What a bacterial filament protein asks of a minibinder

Let's begin with the two molecules. The target is a polymer-forming cytoskeletal protein from bacteria, one of a family whose members assemble into filaments, and the sequence shown may be just one domain of it.

Target sequence: MKKTKDEINAFLGKDTEFEGKFSFTGAVRVDGKISGEIFSNGTLIVGESAAIKAQIHVADIIISGEVHGDILAEKKIEITVPGKLFGNIKTPKLVLEEGVIFEGNCKMKNLKQETEKDTALSPKKTEGLSVLK

The binder is a minibinder of 72 residues, and this is where it starts.

Starting binder sequence: PPKPSRPNPKEIRRGNLVIYLYPDLSVEVFYPNGEMMLKMEYKKPPRPGLPHDVRFSAEGYLIITMEELERQ

One caution covers everything that follows: the structures and the effects on binding are all computed, and none has been tested at the bench.

Now the site. On the target it runs along the strand residues A10 to L12 and E17 to F24, with E37 nearby, and takes in loop residues such as N9, G13, D15, T16, T25 and G36. It is a mixed surface, with greasy F11, L12, F18, F22 and F24 set among charged E17, E19, K21 and E37. The binder lays its strand 4 alongside. The backbones of M37, K39, E41 and K43 pair with the target's T25, S23, K21 and E19, while the side chains of L38, M40 and Y42 reach the target's phenylalanines. Elsewhere on the binder, Y31 hydrogen-bonds to N9 and Y61 rests against F11. Each design below is made from the running best and compared with it.

The first design carries the edit A58M, in a binder loop. It is predicted to be stabilizing for binding, by a plain margin, and it becomes the running best. A58 has no steady contact with the target, and M58 only grazes the target's E7. Around it the pose shifts: D53 now pairs with G13 and V54 reaches L12, while Y61 lets go of F11. Methionine is longer and greasier than alanine, which may help this loop settle, but the contacts explain the gain only in part.

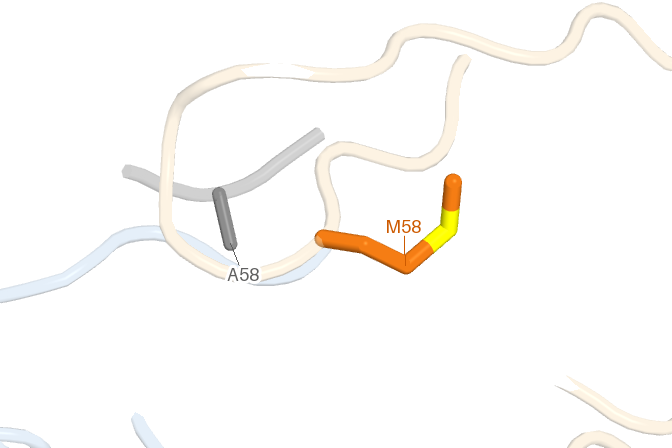
Close-up of A58M, with the old side chain in gray and the new one in orange; no target residue, which would be blue, is close enough to be drawn. Only one of the repeated predictions is pictured each time, with dashes for its possible hydrogen bonds; the text goes by what most predictions agree on, which may be fewer bonds.

Next comes L50S, on the binder's strand 5. So, the L50S variant versus the running best: it is predicted to bind far weaker, and the edit is dropped. L50 lies against the target's E17. With serine there, the model does not settle on a pose it trusts, so the new contacts can't be read. The likely problem is that serine puts a polar group where a greasy one had been.

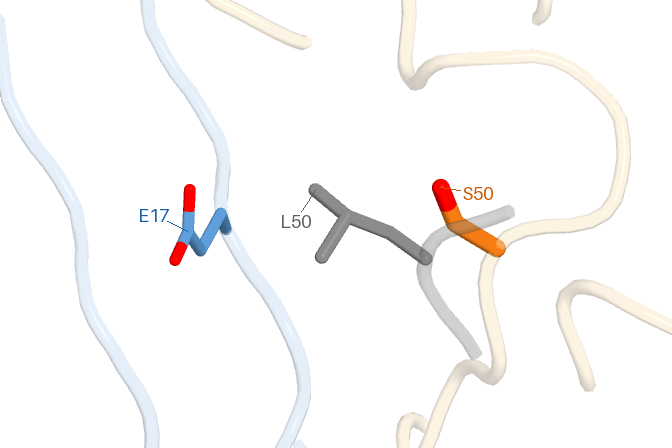
Close-up of L50S, with the target's E17.

The next design makes two edits together, K39L on strand 4 and M58V in the loop. The affinity annotation, again a prediction, is a steep decline from the running best, so neither edit is kept. In the running best, K39 pairs backbone to backbone with S23, and M58 lightly touches E7. In the variant neither position has a trustworthy pose. K39L removes a positive charge and M58V shortens a long side chain; either could be the cause, and this design can't separate them.

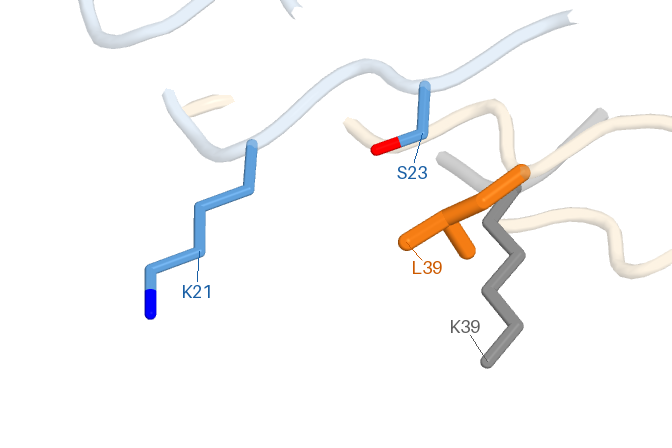
Close-up of K39L, with the target's K21 and S23.

Another pair follows: R47Y in a loop and V54A on strand 5. Together they are likely a serious setback, by the model's estimate, and the running best stands. R47 makes only slight contact with E17, whereas V54 sits against L12 and T16. The modeled pose is again too uncertain to read. Alanine offers less greasy surface than valine, and tyrosine lacks arginine's charge, so both edits give something up, and the blame stays shared.

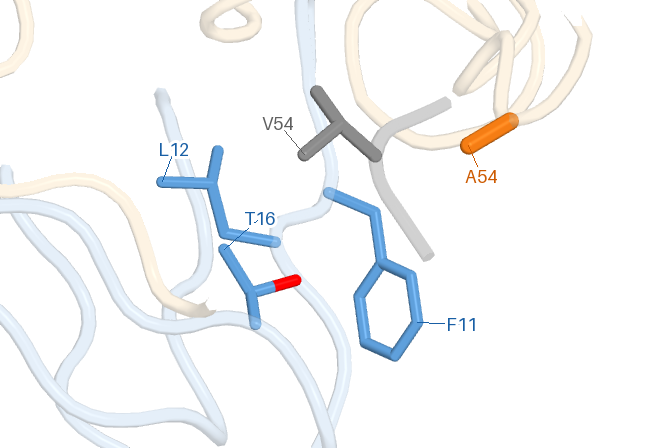
Close-up of V54A, with the target's F11, L12 and T16.

Now E41Y, back on strand 4. The edit is predicted to render the binder far less potent at binding the target, and it is not carried forward. The backbone pairing with K21 survives, so that isn't what fails. What goes is V54's contact with L12, some way off. E41 also places a negative charge near the positive K21, and tyrosine has none to offer. That may be part of the cost, though the contacts listed for E41 show no salt bridge.

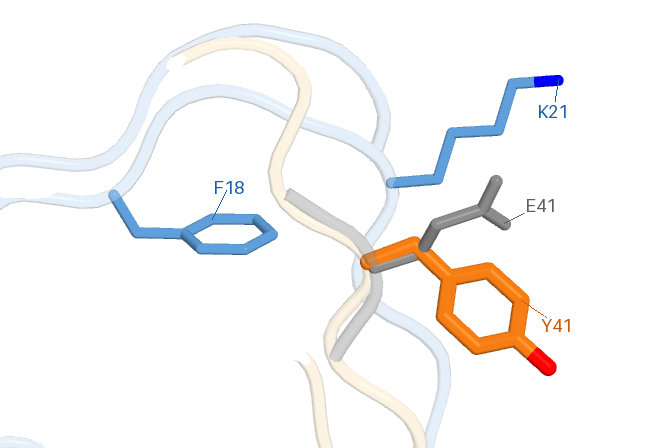
Close-up of E41Y, with the target's F18 and K21.

K44L is next, in the loop just past strand 4. The edit is predicted to be destabilizing for binding, plainly though not drastically, and K44 stays. In the running best, K44 pairs with E19 through its backbone and also lies against it. L44 loses the pairing and keeps only a light touch. Lysine's positive charge suits a glutamate neighbor, and leucine cannot replace it, which probably contributes.

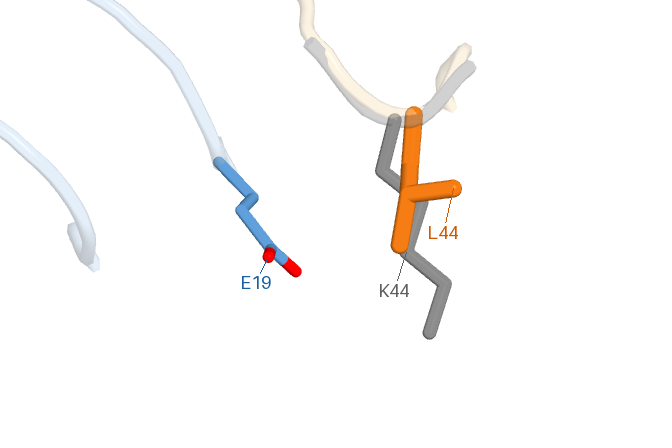
Close-up of K44L, with the target's E19.

Then L38Y, in the middle of strand 4. So, the L38Y variant versus the running best: the prediction is much weaker binding, and the edit is set aside. L38 rests on F22 and F24, a greasy patch of the target. With tyrosine the model finds no pose it can stand behind. Tyrosine is bulkier than leucine and carries a polar hydroxyl, so it may simply not fit between the two proteins here.

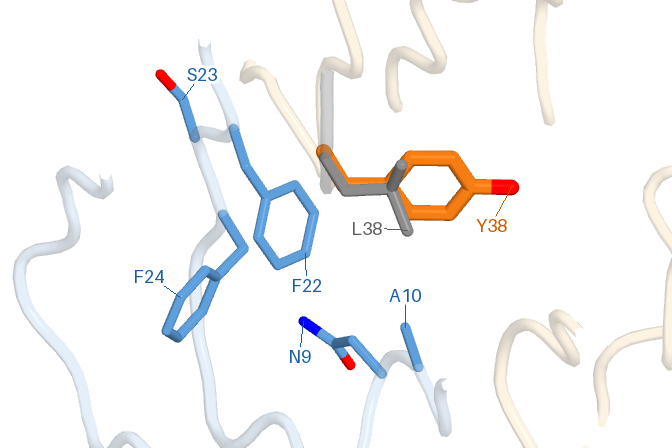
Close-up of L38Y, with the target's N9, A10, F22, S23 and F24.

F56A sits on strand 5. Its affinity annotation is a predicted decline from the running best, a plain one, and F56 is retained. F56 only skims N9 and A10, and A56 has no steady contact at all. Further off, M37 loses a backbone hydrogen bond to T25, and D53 no longer rests against G13. Alanine is far smaller than phenylalanine, so the edit may loosen the surroundings as well as the spot itself.

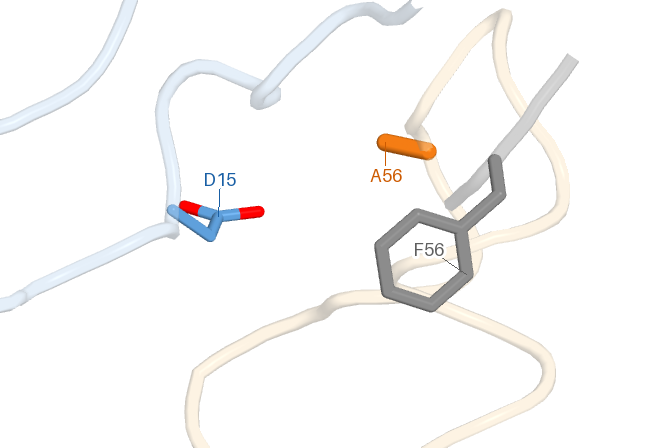
Close-up of F56A, with the target's D15.

Back to V54, this time as V54P. The edit is likely a large setback, by prediction, and it goes no further. Proline has no steady contact where valine had L12 and T16, and the pose shifts. D53 loses its backbone bonds to G13 and T16, and R55 loses its pairing with F11. Proline lacks the backbone N-H that strands use for pairing, so it is probably a poor guest in this stretch.

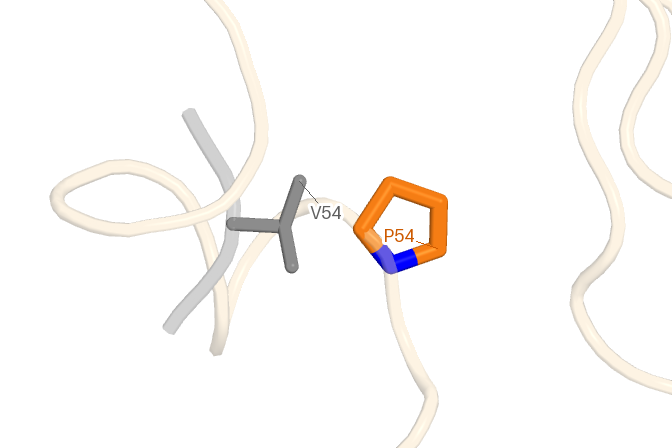
Close-up of V54P; no target residue is close enough to be drawn.

M58I returns to the loop where methionine replaced alanine. The edit is predicted to render the binder far less potent at binding the target, and M58 remains. The running best has only that faint touch on E7, and the variant has no dependable pose. Isoleucine is about as greasy as methionine but branched and stiffer, so flexibility may be what this loop uses. The contacts themselves don't settle it.

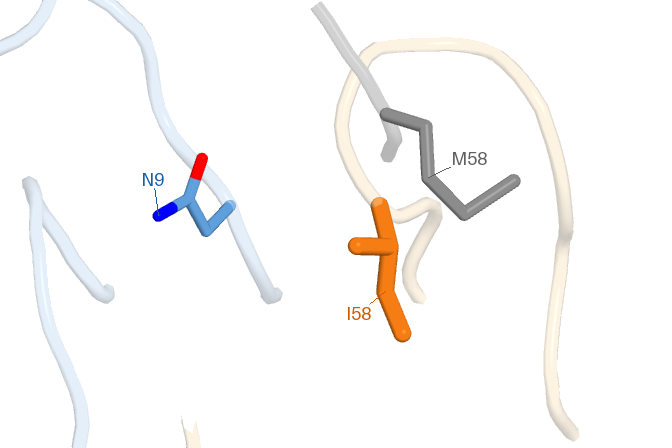
Close-up of M58I, with the target's N9.

P51K is on strand 5, beside L50. It is predicted to be stabilizing for binding, by a plain margin, and it becomes the running best. It does so while giving things up: P51's contact with D15 goes, K51 finds no steady partner, and D53 loses its contacts with G13 and T16. But the pose shifts, and on strand 6 Y61 now lies against I8 and N9, while L62 pairs with N9. The gain plausibly comes from that new edge, not from lysine touching the target.

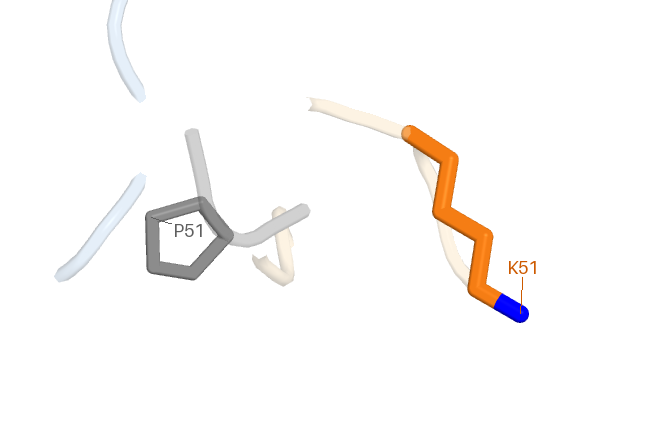
Close-up of P51K; no target residue is close enough to be drawn.

Next is Y31A, in a loop. So, the Y31A variant versus the running best: it is predicted to bind far weaker, and Y31 is kept. In this pose Y31 touches N9 and T25 only lightly, and the alanine version gives no reliable pose. Alanine removes the whole aromatic ring, and that loss of bulk is the likeliest reason.

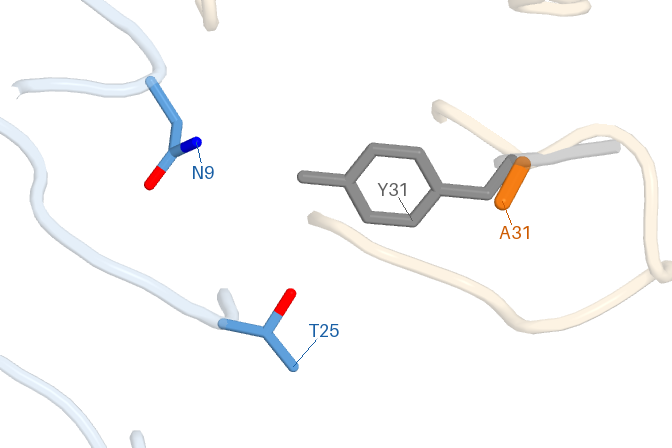
Close-up of Y31A, with the target's N9 and T25.

L50A revisits the position where serine was tried. The affinity annotation is no real departure from the running best, as far as the prediction can tell, and the edit is not adopted. By now L50 only skims E17, and A50 loses even that. Alanine is small like serine but nonpolar, which fits the idea that polarity, more than lost size, is the trouble here. The background has changed between the two designs, so the comparison is a loose one.

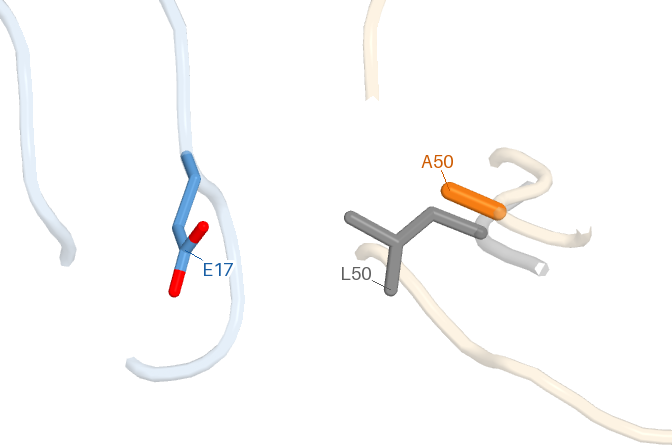
Close-up of L50A, with the target's E17.

Two neighbors change together in the next design: M36N and M37V, where strand 4 begins. The pair is likely a severe setback, on the model's estimate, and both methionines stay. M36 had rested on S23 and F24 with a backbone hydrogen bond to T25; N36 just grazes S23 and T25. V37 keeps its strand pairing with T25 but loses a second backbone bond there and its contact with N9. Both edits shorten a long, greasy side chain, which may be the common fault, but their shares can't be told apart.

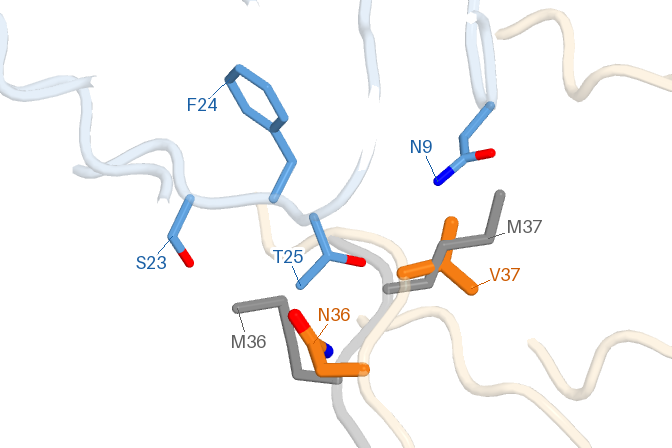
Close-up of M36N and M37V, with the target's N9, S23, F24 and T25.

K39E tests position 39 by itself. The edit is predicted to render the binder far less potent at binding the target, so K39 stays. This one is puzzling. The backbone pairing with S23 holds, and K43 even gains a salt bridge with E37 and contact with G20. The contacts don't explain the loss. The edit does reverse a charge on a site rich in glutamates, and that may count against it.

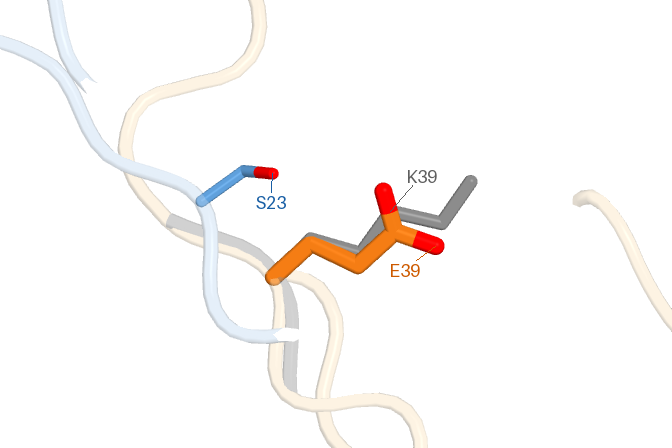
Close-up of K39E, with the target's S23.

K43Y lies just beyond strand 4. The edit is predicted to be stabilizing for binding, plainly so, and it becomes the running best. Y43 keeps the backbone pairing with E19, spreads over E19, G20 and G36, and hydrogen-bonds to E37. In exchange, K44 loses its pairing and contact with E19. Tyrosine brings a broad ring and a polar hydroxyl together, which suits a spot with flat glycines beside a glutamate.

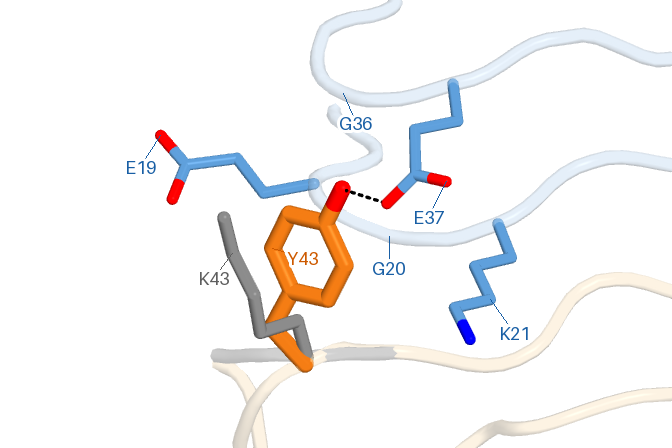
Close-up of K43Y, with the target's E19, G20, K21, G36 and E37.

Another pair: P9A and Y31F, both in loops. So, this double variant versus the running best: it is predicted to bind tighter, by a plain margin, and both edits carry forward. Position 9 has no steady contact before or after. Y31 had a hydrogen bond to N9, and F31 only brushes N9 and T25. Meanwhile, Y42's side chain gains a hydrogen bond to the backbone of E17. Phenylalanine keeps the ring and drops the hydroxyl, so the ring may be the part that matters, but the credit belongs to the pair.

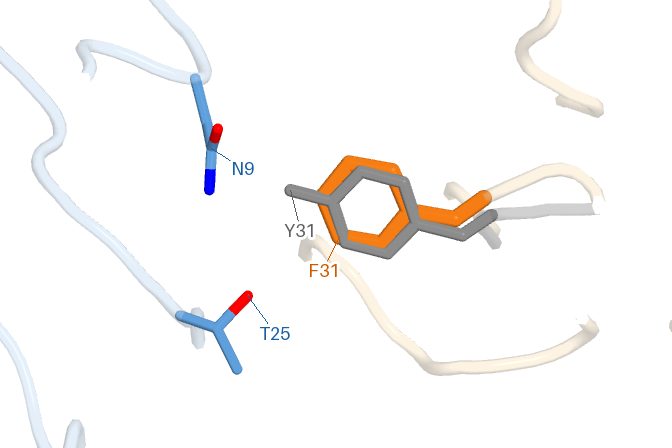
Close-up of Y31F, with the target's N9 and T25.

Then Y42Q, on strand 4. Its affinity annotation is a predicted steep decline from the running best, and Y42 is kept. Q42 still rests against F18, but its side chain now hydrogen-bonds to the backbone of E19 instead of E17. A hydrogen bond survives, then, and the aromatic ring does not. Losing that ring beside a phenylalanine is the likely cost.

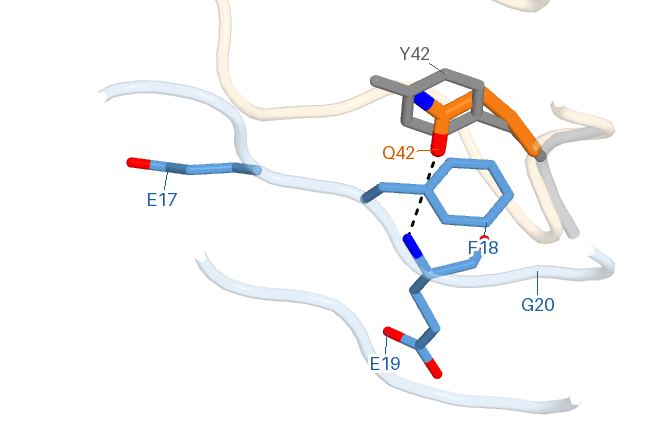
Close-up of Y42Q, with the target's E17, F18, E19 and G20.

That leaves the design with A58M, P51K, K43Y, P9A and Y31F as the overall best, predicted to bind far better than the start.

Final binder sequence: PPKPSRPNAKEIRRGNLVIYLYPDLSVEVFFPNGEMMLKMEYYKPPRPGLKHDVRFSMEGYLIITMEELERQ

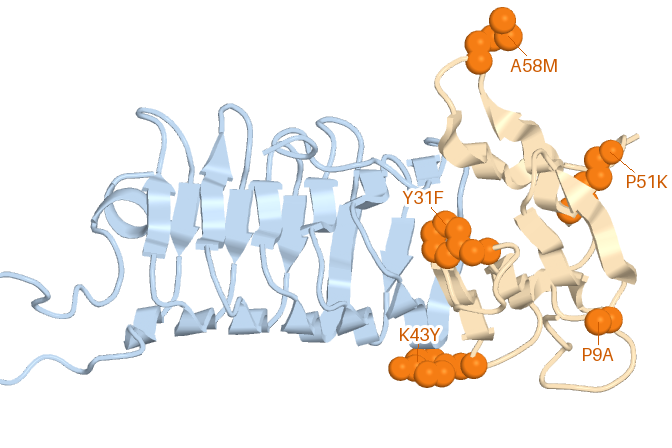
The whole final complex, with the target in pale blue, the binder in pale orange, and the side chains that differ from the start as orange spheres.

So what does this target want from a binder? The predictions favor a strand laid along S23, K21 and E19, with its backbone pairing intact. On that strand, position 38 wants a greasy side chain of leucine's size against F22, and tyrosine fares badly there. Position 42 wants an aromatic ring against F18. M40 touches L12, F18 and F22 and looks well suited, though no edit tests it. Long methionines at 36 and 37 seem worth keeping, with the caveat that they were only changed together.

Charge matters too, with less certainty. Lysine is favored at 39 and glutamate at 41, though contacts alone don't show why. Just past the strand, tyrosine at 43 is the clearest lesson: a ring over G20 and G36, and a hydrogen bond to E37.

Away from that strand, the model favors an aromatic at 31, a flexible methionine at 58 and phenylalanine at 56. Position 50 tolerates alanine but probably not a polar serine. Position 54 should avoid proline, and valine looks safer than alanine, although alanine was tried only alongside another edit. Finally, strand 6 deserves protection: in the final model Y61 covers I8, N9 and F11, L62 and I64 pair with the target's N9, F11 and G13, and M66 reaches T16 and E17. None of those was edited, so their value is read from contacts alone.